User: The target is a GOLD domain-containing protein from Bacteroidota: MRNSYLIFALFAIFIMNNNAAKAQSGQELVDLCNIIADDATYLKDFQVKLDAAKPGEEKPNMKFSVVLSKSTQYRFSICNSKDYTGKAIVSLYDNNRLLGTNYLVATGKNYPFFDFKCQSTGVYHIFIDFKEGEQGLAVVLLSFVQKL

The starting design is a 94-residue minibinder: MSLIEKLREEFRRRLEAKKLSEYADEVDEVLEDLDEYFRSNPGAAREFLEDAESSGSPRDNGLFIFTVRDKNGRPFVERVPLSEFVDYLREVLA

This is the structural model for those sequences.
């Protein structure tokens, strides 16, 4: 016959599993995104959670600013949580121009990454929103690919 | 000595402490390019100074990321909060 401490041990394992599941929303996506970018060196991750766009309002976004170095190839990788329907769109700008994105307007397709060959050291702006203004949770990973 | 020269000396000391002095010329070049960028774009310097001085968690919003490689193509990465550049950014805007 099993005794009560065996039931307590199984209950403790169940509690730990529940806690691990709660920690999965952001950090697990970071860990998975790093595995996918295996050949590139991690630089920074951006965890983004946005509510669905309200009727009559522009869709929410987040902006991040970074300094990137010339003669360097960077990779932006996008990992969407399966808990939400939103598919993250990343748009990279200098001051005025779109320099890269993972979203092809002509087909409406989201790609899992894009690379940026930086030609000038300076400030770059990363805008992240979700396709169709849907609620989403995603990690965007910035990685070093190579010096050019 | 200007503040960009003080930053150059600080990063040279960091490289020496890690036995990475072979990267000194590349770090100098990145700092020179960055100095030219901010002095040619004072609006960008102002934005970064404001971000660095805002309360809360400025470190995640104001990272300077050094990425250089050695002769064998191995990356060296240094992540420096822009809070370490506050005095320099103030000098650019003065």
């Amino acid at each position: 016959m099993r005794n009560s401490y065996l039931i307590f041990a199984l209950f403790a394992i169940f509690i730990m599993n529940n806690n691990a599941a709660k920690a999965q929303s952001g950090q697990e996506l970071v860990d998975l995104c790093n595995i996918i970018a295996d050949d590139a060196t991690y630089l920074k991750d951006f965890q983004v959670k946005l509510d669905a766009a309200k009727p009559g309002e522009e869709k929410p976004n987040m902006k991040f600013s970074v300094v990137l170095s010339k003669s360097t190839q960077y990779r932006f990788s996008i990992c969407n949580s399966k808990d939400y329907t939103g598919k993250a769109i990343v748009s990279l700008y200098d001051n005025n121009r779109l320099l890269g994105t993972n979203y092809l307007v002509a087909t409406g397709k989201n790609y899992p990454f894009f690379d940026f060959k930086c030609q000038s050291t300076g400030v770059y702006h990363i805008f992240i929103d979700f396709k169709e203004g849907e609620q989403g949770l995603a990690v965007v990973l910035l990685s070093f690919v190579q010096k050019l | 000595m200007s503040l960009i020269e003080k930053l150059r000396e600080e990063f040279r000391r960091r490289l020496e402490a890690k036995k990475l002095s072979e990267y000194a010329d590349e770090v100098d070049e990145v700092l020179e390019d960055l100095d030219e960028y901010f002095r040619s774009n004072p609006g960008a310097a102002r934005e970064f100074l404001e971000d660095a001085e805002s309360s809360g968690s400025p470190r995640d919003n104001g990272l300077f990321i050094f990425t250089v490689r050695d002769k064998n193509g191995r990356p060296f990465v240094e992540r420096v909060p822009l809070s370490e550049f506050v005095d320099y950014l103030r000098e650019v805007l003065a």

How does it sit?

Reply: Its helices set Tyr37, Phe38 and Phe48 against target Val123, while Glu29 and Asp33 form salt bridges with target Lys70. Its strands cover target Leu43 and Phe144. All structures and changes in binding here come from computation, not measurement.

User: What do N61E and L63P do together?

Reply: In this binder loop, Asn61 has no lasting contact and Leu63 rests on target Lys44. The candidate ranks far higher and becomes the running best. Glu61 grazes target Lys44, and Pro63 lies against target Val67. Proline may stiffen the loop while glutamate complements the lysine's charge, but neither effect is isolated.

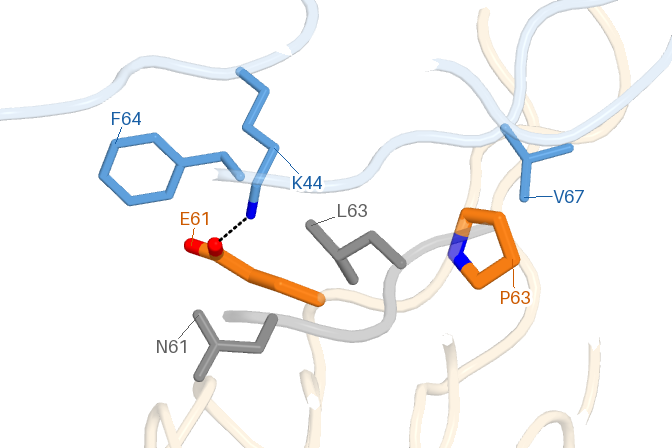
L63P and N61E near target Lys44, Phe64 and Val67, with old side chains gray, new ones orange and target residues blue. Each close-up shows one of several predicted models, with close polar atoms joined by dashes; the text goes by what most predictions agree on, which may be fewer bonds.

User: Keeping both, what about F48L and R79V?

Reply: The binder's Phe48, in helix 3, touches target Val67, and Arg79, in strand 2, hydrogen-bonds to the backbone of target Leu43. The pair is predicted to destabilize the complex greatly. The binder shifts, with Leu48 meeting target Val123 and Val79 finding no partner. Either smaller side chain could loosen the fit.

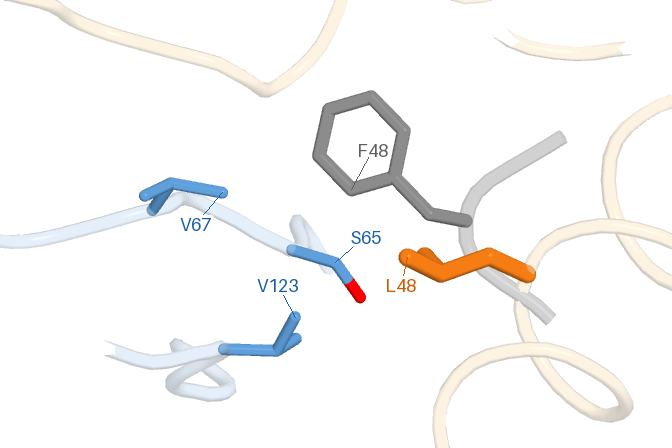
F48L beside target Ser65, Val67 and Val123.

User: And L34Q with R79N?

Reply: Leu34, in the binder's helix 2, leans on target Thr121, while Arg79 holds the target backbone. This candidate scores below the running best. Gln34 touches target Val67 and Thr121 and hydrogen-bonds to target Ser69, but Asn79 only skims target Leu43. Asparagine is probably too short to keep the backbone bond.

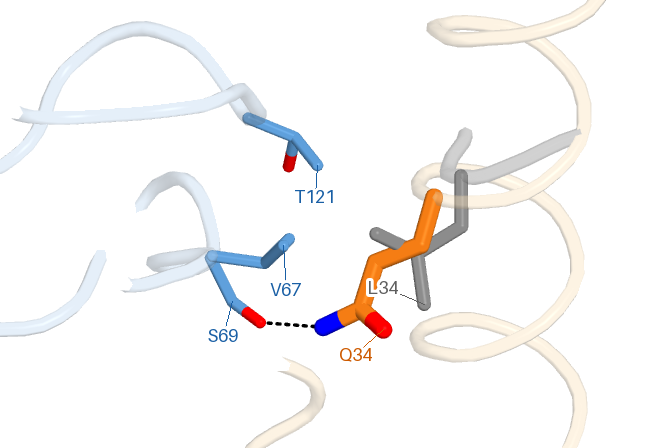
L34Q with target Val67, Ser69 and Thr121.

User: How do D33A and L34D fare?

Reply: Both original residues touch target Thr121, and the binder's Asp33 also pairs with target Lys70. The candidate ranks far lower. It cannot be placed reliably, so its contacts are unknown. Removing a salt bridge while putting charge at a hydrophobic position is a plausible cause.

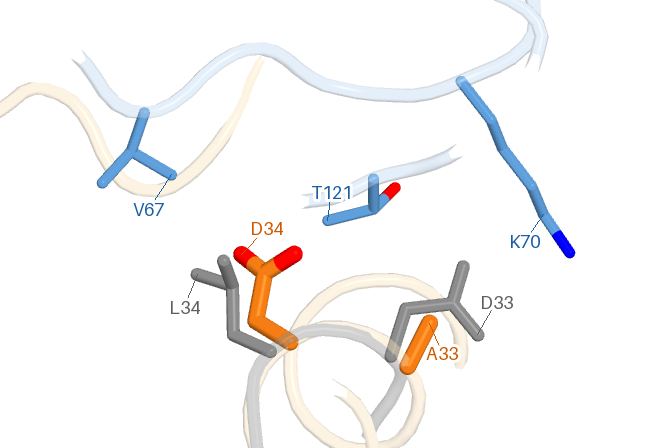
D33A and L34D overlaid on the earlier pose, near target Val67, Lys70 and Thr121.

User: What about D51L and R79M?

Reply: Asp51, in the binder's helix 3, hydrogen-bonds to target Ser65, and Arg79 to the backbone of target Leu43. The result falls far below the running best, with no dependable placement. Neither new side chain can make those bonds, though the two losses need not matter equally.

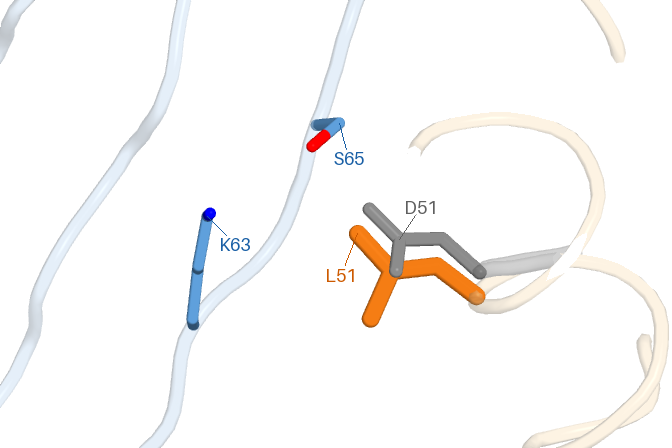
D51L near target Lys63 and Ser65.

User: And F11Y with E47R?

Reply: On the binder, Phe11 in helix 1 has no regular target partner, while Glu47 in helix 3 forms a salt bridge with target Lys63. The ranking hardly moves, and the running best stays. Neither new residue engages the target, suggesting that this bridge is dispensable.

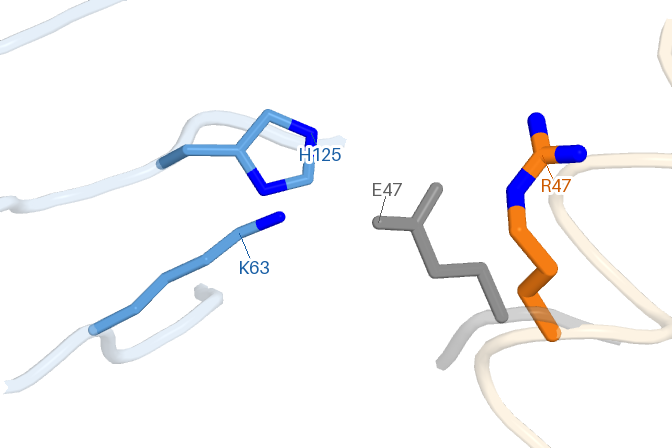
E47R near target Lys63 and His125.

User: What happens with R79F and F85M?

Reply: The binder's Arg79 bonds to the backbone of target Leu43, and its Phe85, in helix 4, brushes target Val67. These substitutions are predicted to destabilize the complex severely. No trustworthy arrangement emerges. Phenylalanine cannot supply arginine's hydrogen bond, and methionine might disturb the binder's own packing.

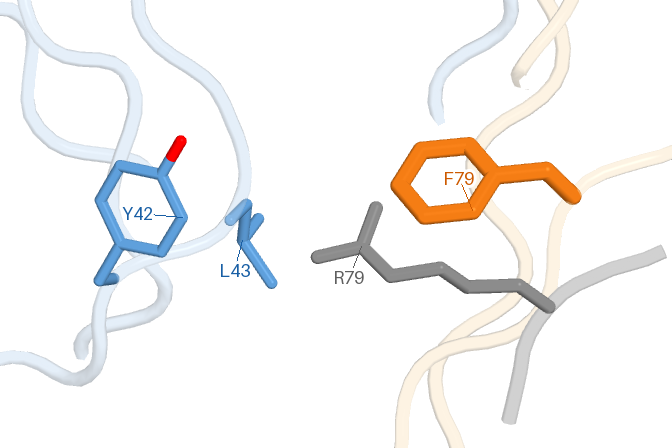
R79F beside target Tyr42 and Leu43.

User: How about I65Y and F76K?

Reply: In the binder's strands, Ile65 just reaches target Ser69, and Phe76 makes no consistent contact. This candidate ranks much lower. Tyr65 settles on target Leu43, while Lys76 stays unengaged. The contacts do not explain the drop.

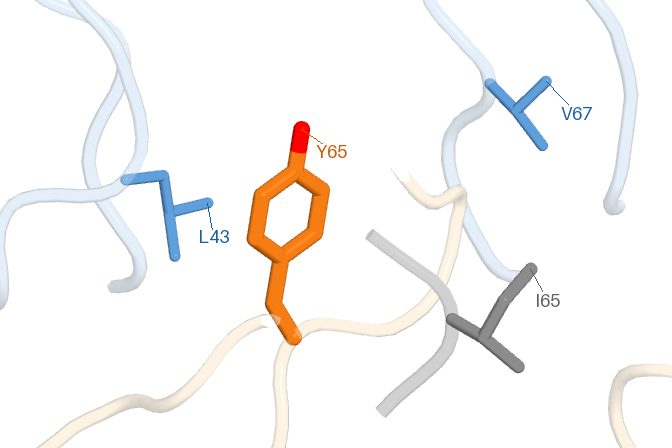
I65Y near target Leu43 and Val67, with the old binder overlaid on the new pose.

User: And Y37F with T67D?

Reply: Tyr37, in the binder's helix 2, covers target Gly122 and Val123 and hydrogen-bonds to the latter's backbone. Thr67, in its strand 1, lies on target Phe144. The pair scores far below the running best. Phe37 keeps the packing without the bond, and Asp67 only grazes target Phe144 and Lys147. The missing hydroxyl, a charge beside an aromatic ring, or both may be responsible.

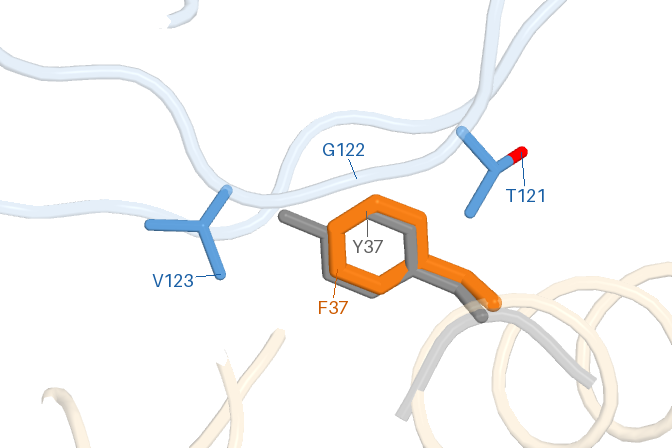
Y37F with target Thr121, Gly122 and Val123.

User: What does F48L do alongside P63I?

Reply: The binder's Phe48 and Pro63 both rest on target Val67. Replacing them is predicted to destabilize the complex. Leu48 turns to target Val123 and Ile63 to target Lys44, so leaving the hydrophobic Val67 less covered may be the cost.

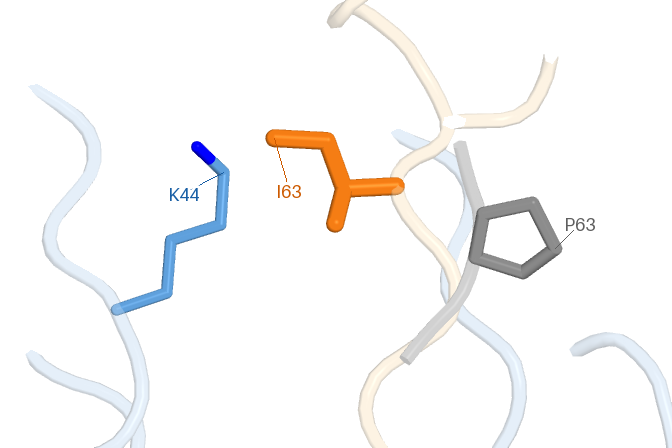
P63I near target Lys44, with the old binder overlaid on the new pose.

User: What about D33E and K71A?

Reply: The binder's Asp33 meets target Lys70 and Thr121, while its loop residue Lys71 has no stable contact. The candidate ranks about level and is not carried forward. Glu33 keeps the salt bridge and adds a hydrogen bond to target Thr121. Other contacts come and go, apparently with little net effect.

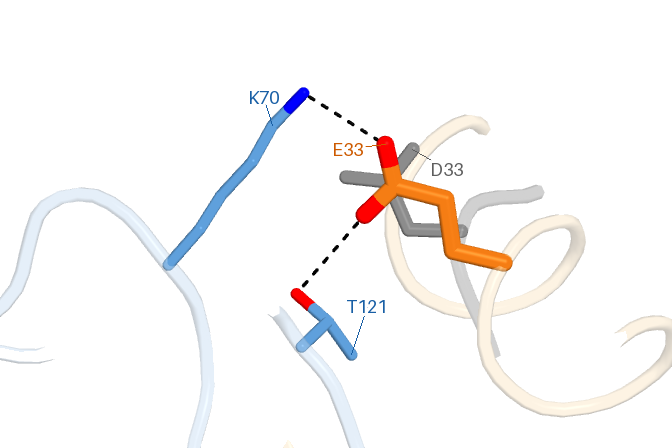
D33E beside target Lys70 and Thr121.

User: And F64L with R69K?

Reply: The binder's loop residue Phe64 nestles against target Leu43 and Leu142. Its Arg69, in strand 1, lies on target Phe144 and bonds to the backbones of target Asp39 and Val145. This pair ranks lower. Leu64 loses its hold, and Lys69 keeps the arginine's contacts except target Asp39. The ring's reach and arginine's extra hydrogen-bond donors may both matter.

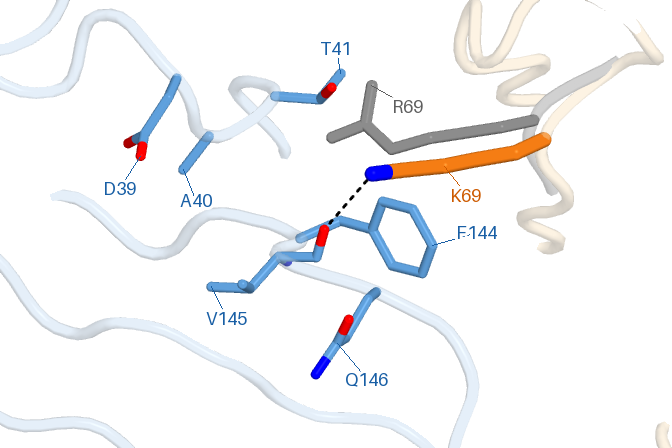
R69K among target Asp39, Phe144, Val145 and their neighbors.

User: How do E29Q and D51W compare?

Reply: In the binder's helices, Glu29 lightly touches target Lys70 and Asp51 bonds to target Ser65. Predicted stability is essentially unchanged, so the running best stands. Gln29 has no steady partner, and Trp51 merely skims target Lys63 and Ser65. The aspartate's hydrogen bond seems to contribute little.

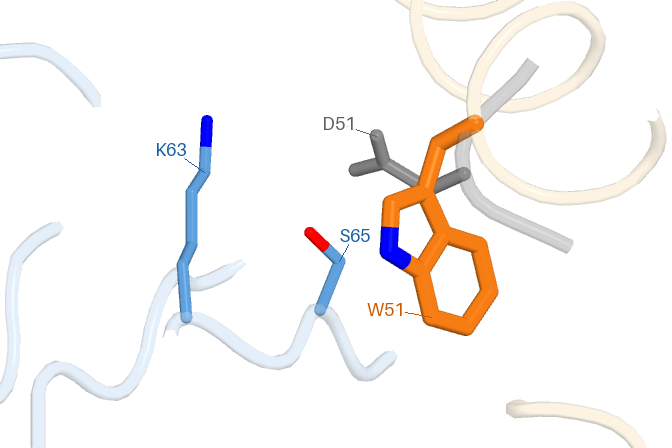
D51W near target Lys63 and Ser65.

User: What about D33Y and D51H?

Reply: The binder's Asp33 pairs with target Lys70 and touches target Thr121, while its Asp51 bonds to target Ser65. The substitutions are predicted to stabilize the complex greatly, making this the running best. Tyr33 spreads over target Val67, Thr121, Gly122 and Val123, while His51 makes no lasting contact. The binder shifts: its Glu26 and Glu29 gain hydrogen bonds to target Ser69 and Thr121, respectively, and its Phe38 leaves target Val123. An aromatic ring on this largely nonpolar patch may outweigh the lost salt bridge, although the tyrosine's effect is not isolated.

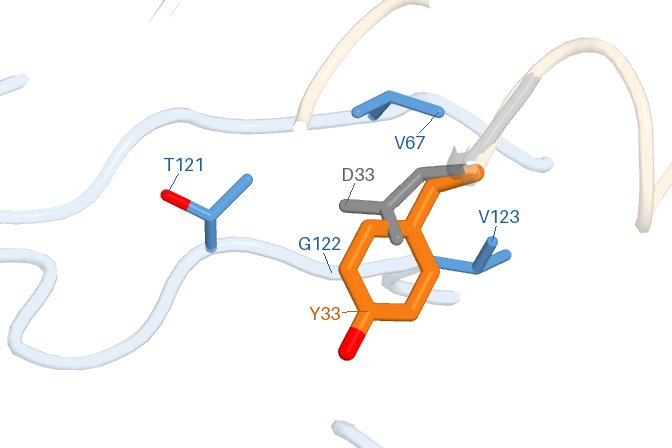
D33Y with target Val67, Thr121, Gly122 and Val123, the old binder overlaid on the new pose.

User: Building on that, what do Y23A and P75D do?

Reply: The binder's loop residue Tyr23 brushes target Lys147, and Pro75, in its strand 2, sits on target Thr41. The candidate scores far below the running best, and its placement is uncertain. Aspartate may suit proline's packing site poorly, or losing the tyrosine may weaken the fold.

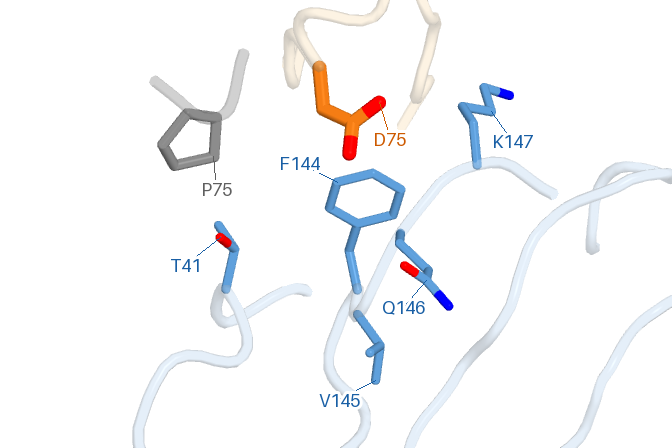
P75D overlaid on the earlier pose, near target Thr41, Phe144 and Lys147.

User: And Y33S with R59H?

Reply: The binder's Tyr33 covers the patch around target Val67 and Val123, and its loop residue Arg59 leans on target Tyr42. A much lower ranking follows. Ser33 bonds to target Lys70 and touches target Thr121, while His59 disengages. Serine is probably too small to cover the patch, though the lost arginine contact may also count.

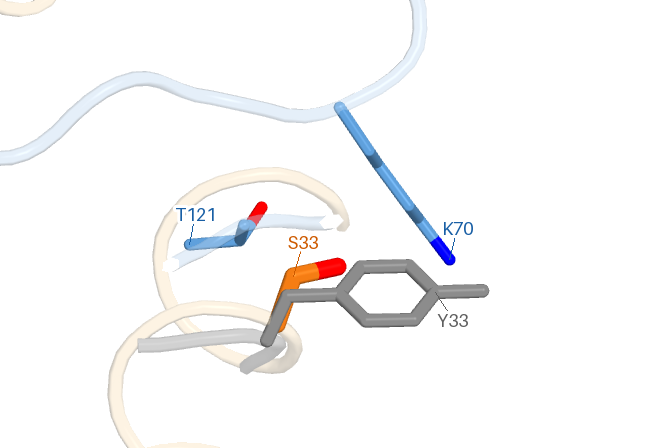
Y33S near target Lys70 and Thr121, with the old binder overlaid on the new pose.

User: Which design is best overall?

Reply: The candidate carrying D33Y, D51H, N61E and L63P ranks far higher than the start, with a confidently predicted interface. Its sequence is: MSLIEKLREEFRRRLEAKKLSEYADEVDEVLEYLDEYFRSNPGAAREFLEHAESSGSPRDEGPFIFTVRDKNGRPFVERVPLSEFVDYLREVLA

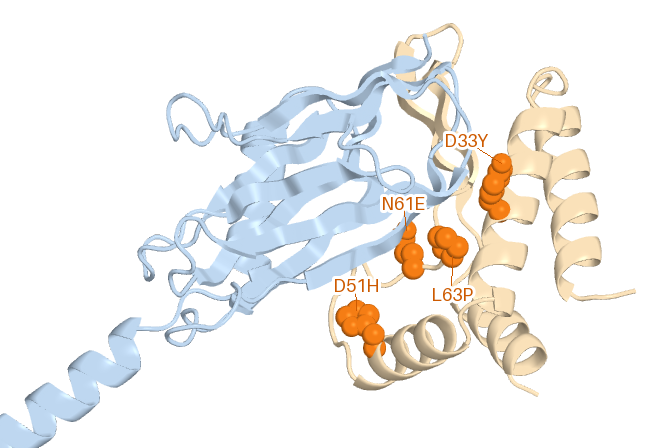
The whole final complex, with the target pale blue, the binder pale orange and side chains that differ from the start as orange spheres.

User: What does this target want from a binder?

Reply: The predictions favor covering target Val67 and Val123 from helix 2, with an aromatic Tyr33, a hydrogen-bonding Tyr37 and nonpolar Val30 and Leu34. Nearby, the binder's Glu26 and Glu29 complement target Lys147 and Lys70. In the binder's loop, they favor Glu61 with Pro63, and a large hydrophobic Phe64 against the target's leucines. Along its strands, compact, uncharged Thr67, Pro75 and Val77 meet target Phe144, Thr41 and Leu43, while the long Arg69 and Arg79 donate hydrogen bonds to the target backbone.

They disfavor shrinking binder positions 33, 48 or 64, putting aspartate at 34, 67 or 75, and replacing Arg79, whereas positions 47 and 51 appear more tolerant. Because the substitutions come in pairs, each preference at a single position remains an inference.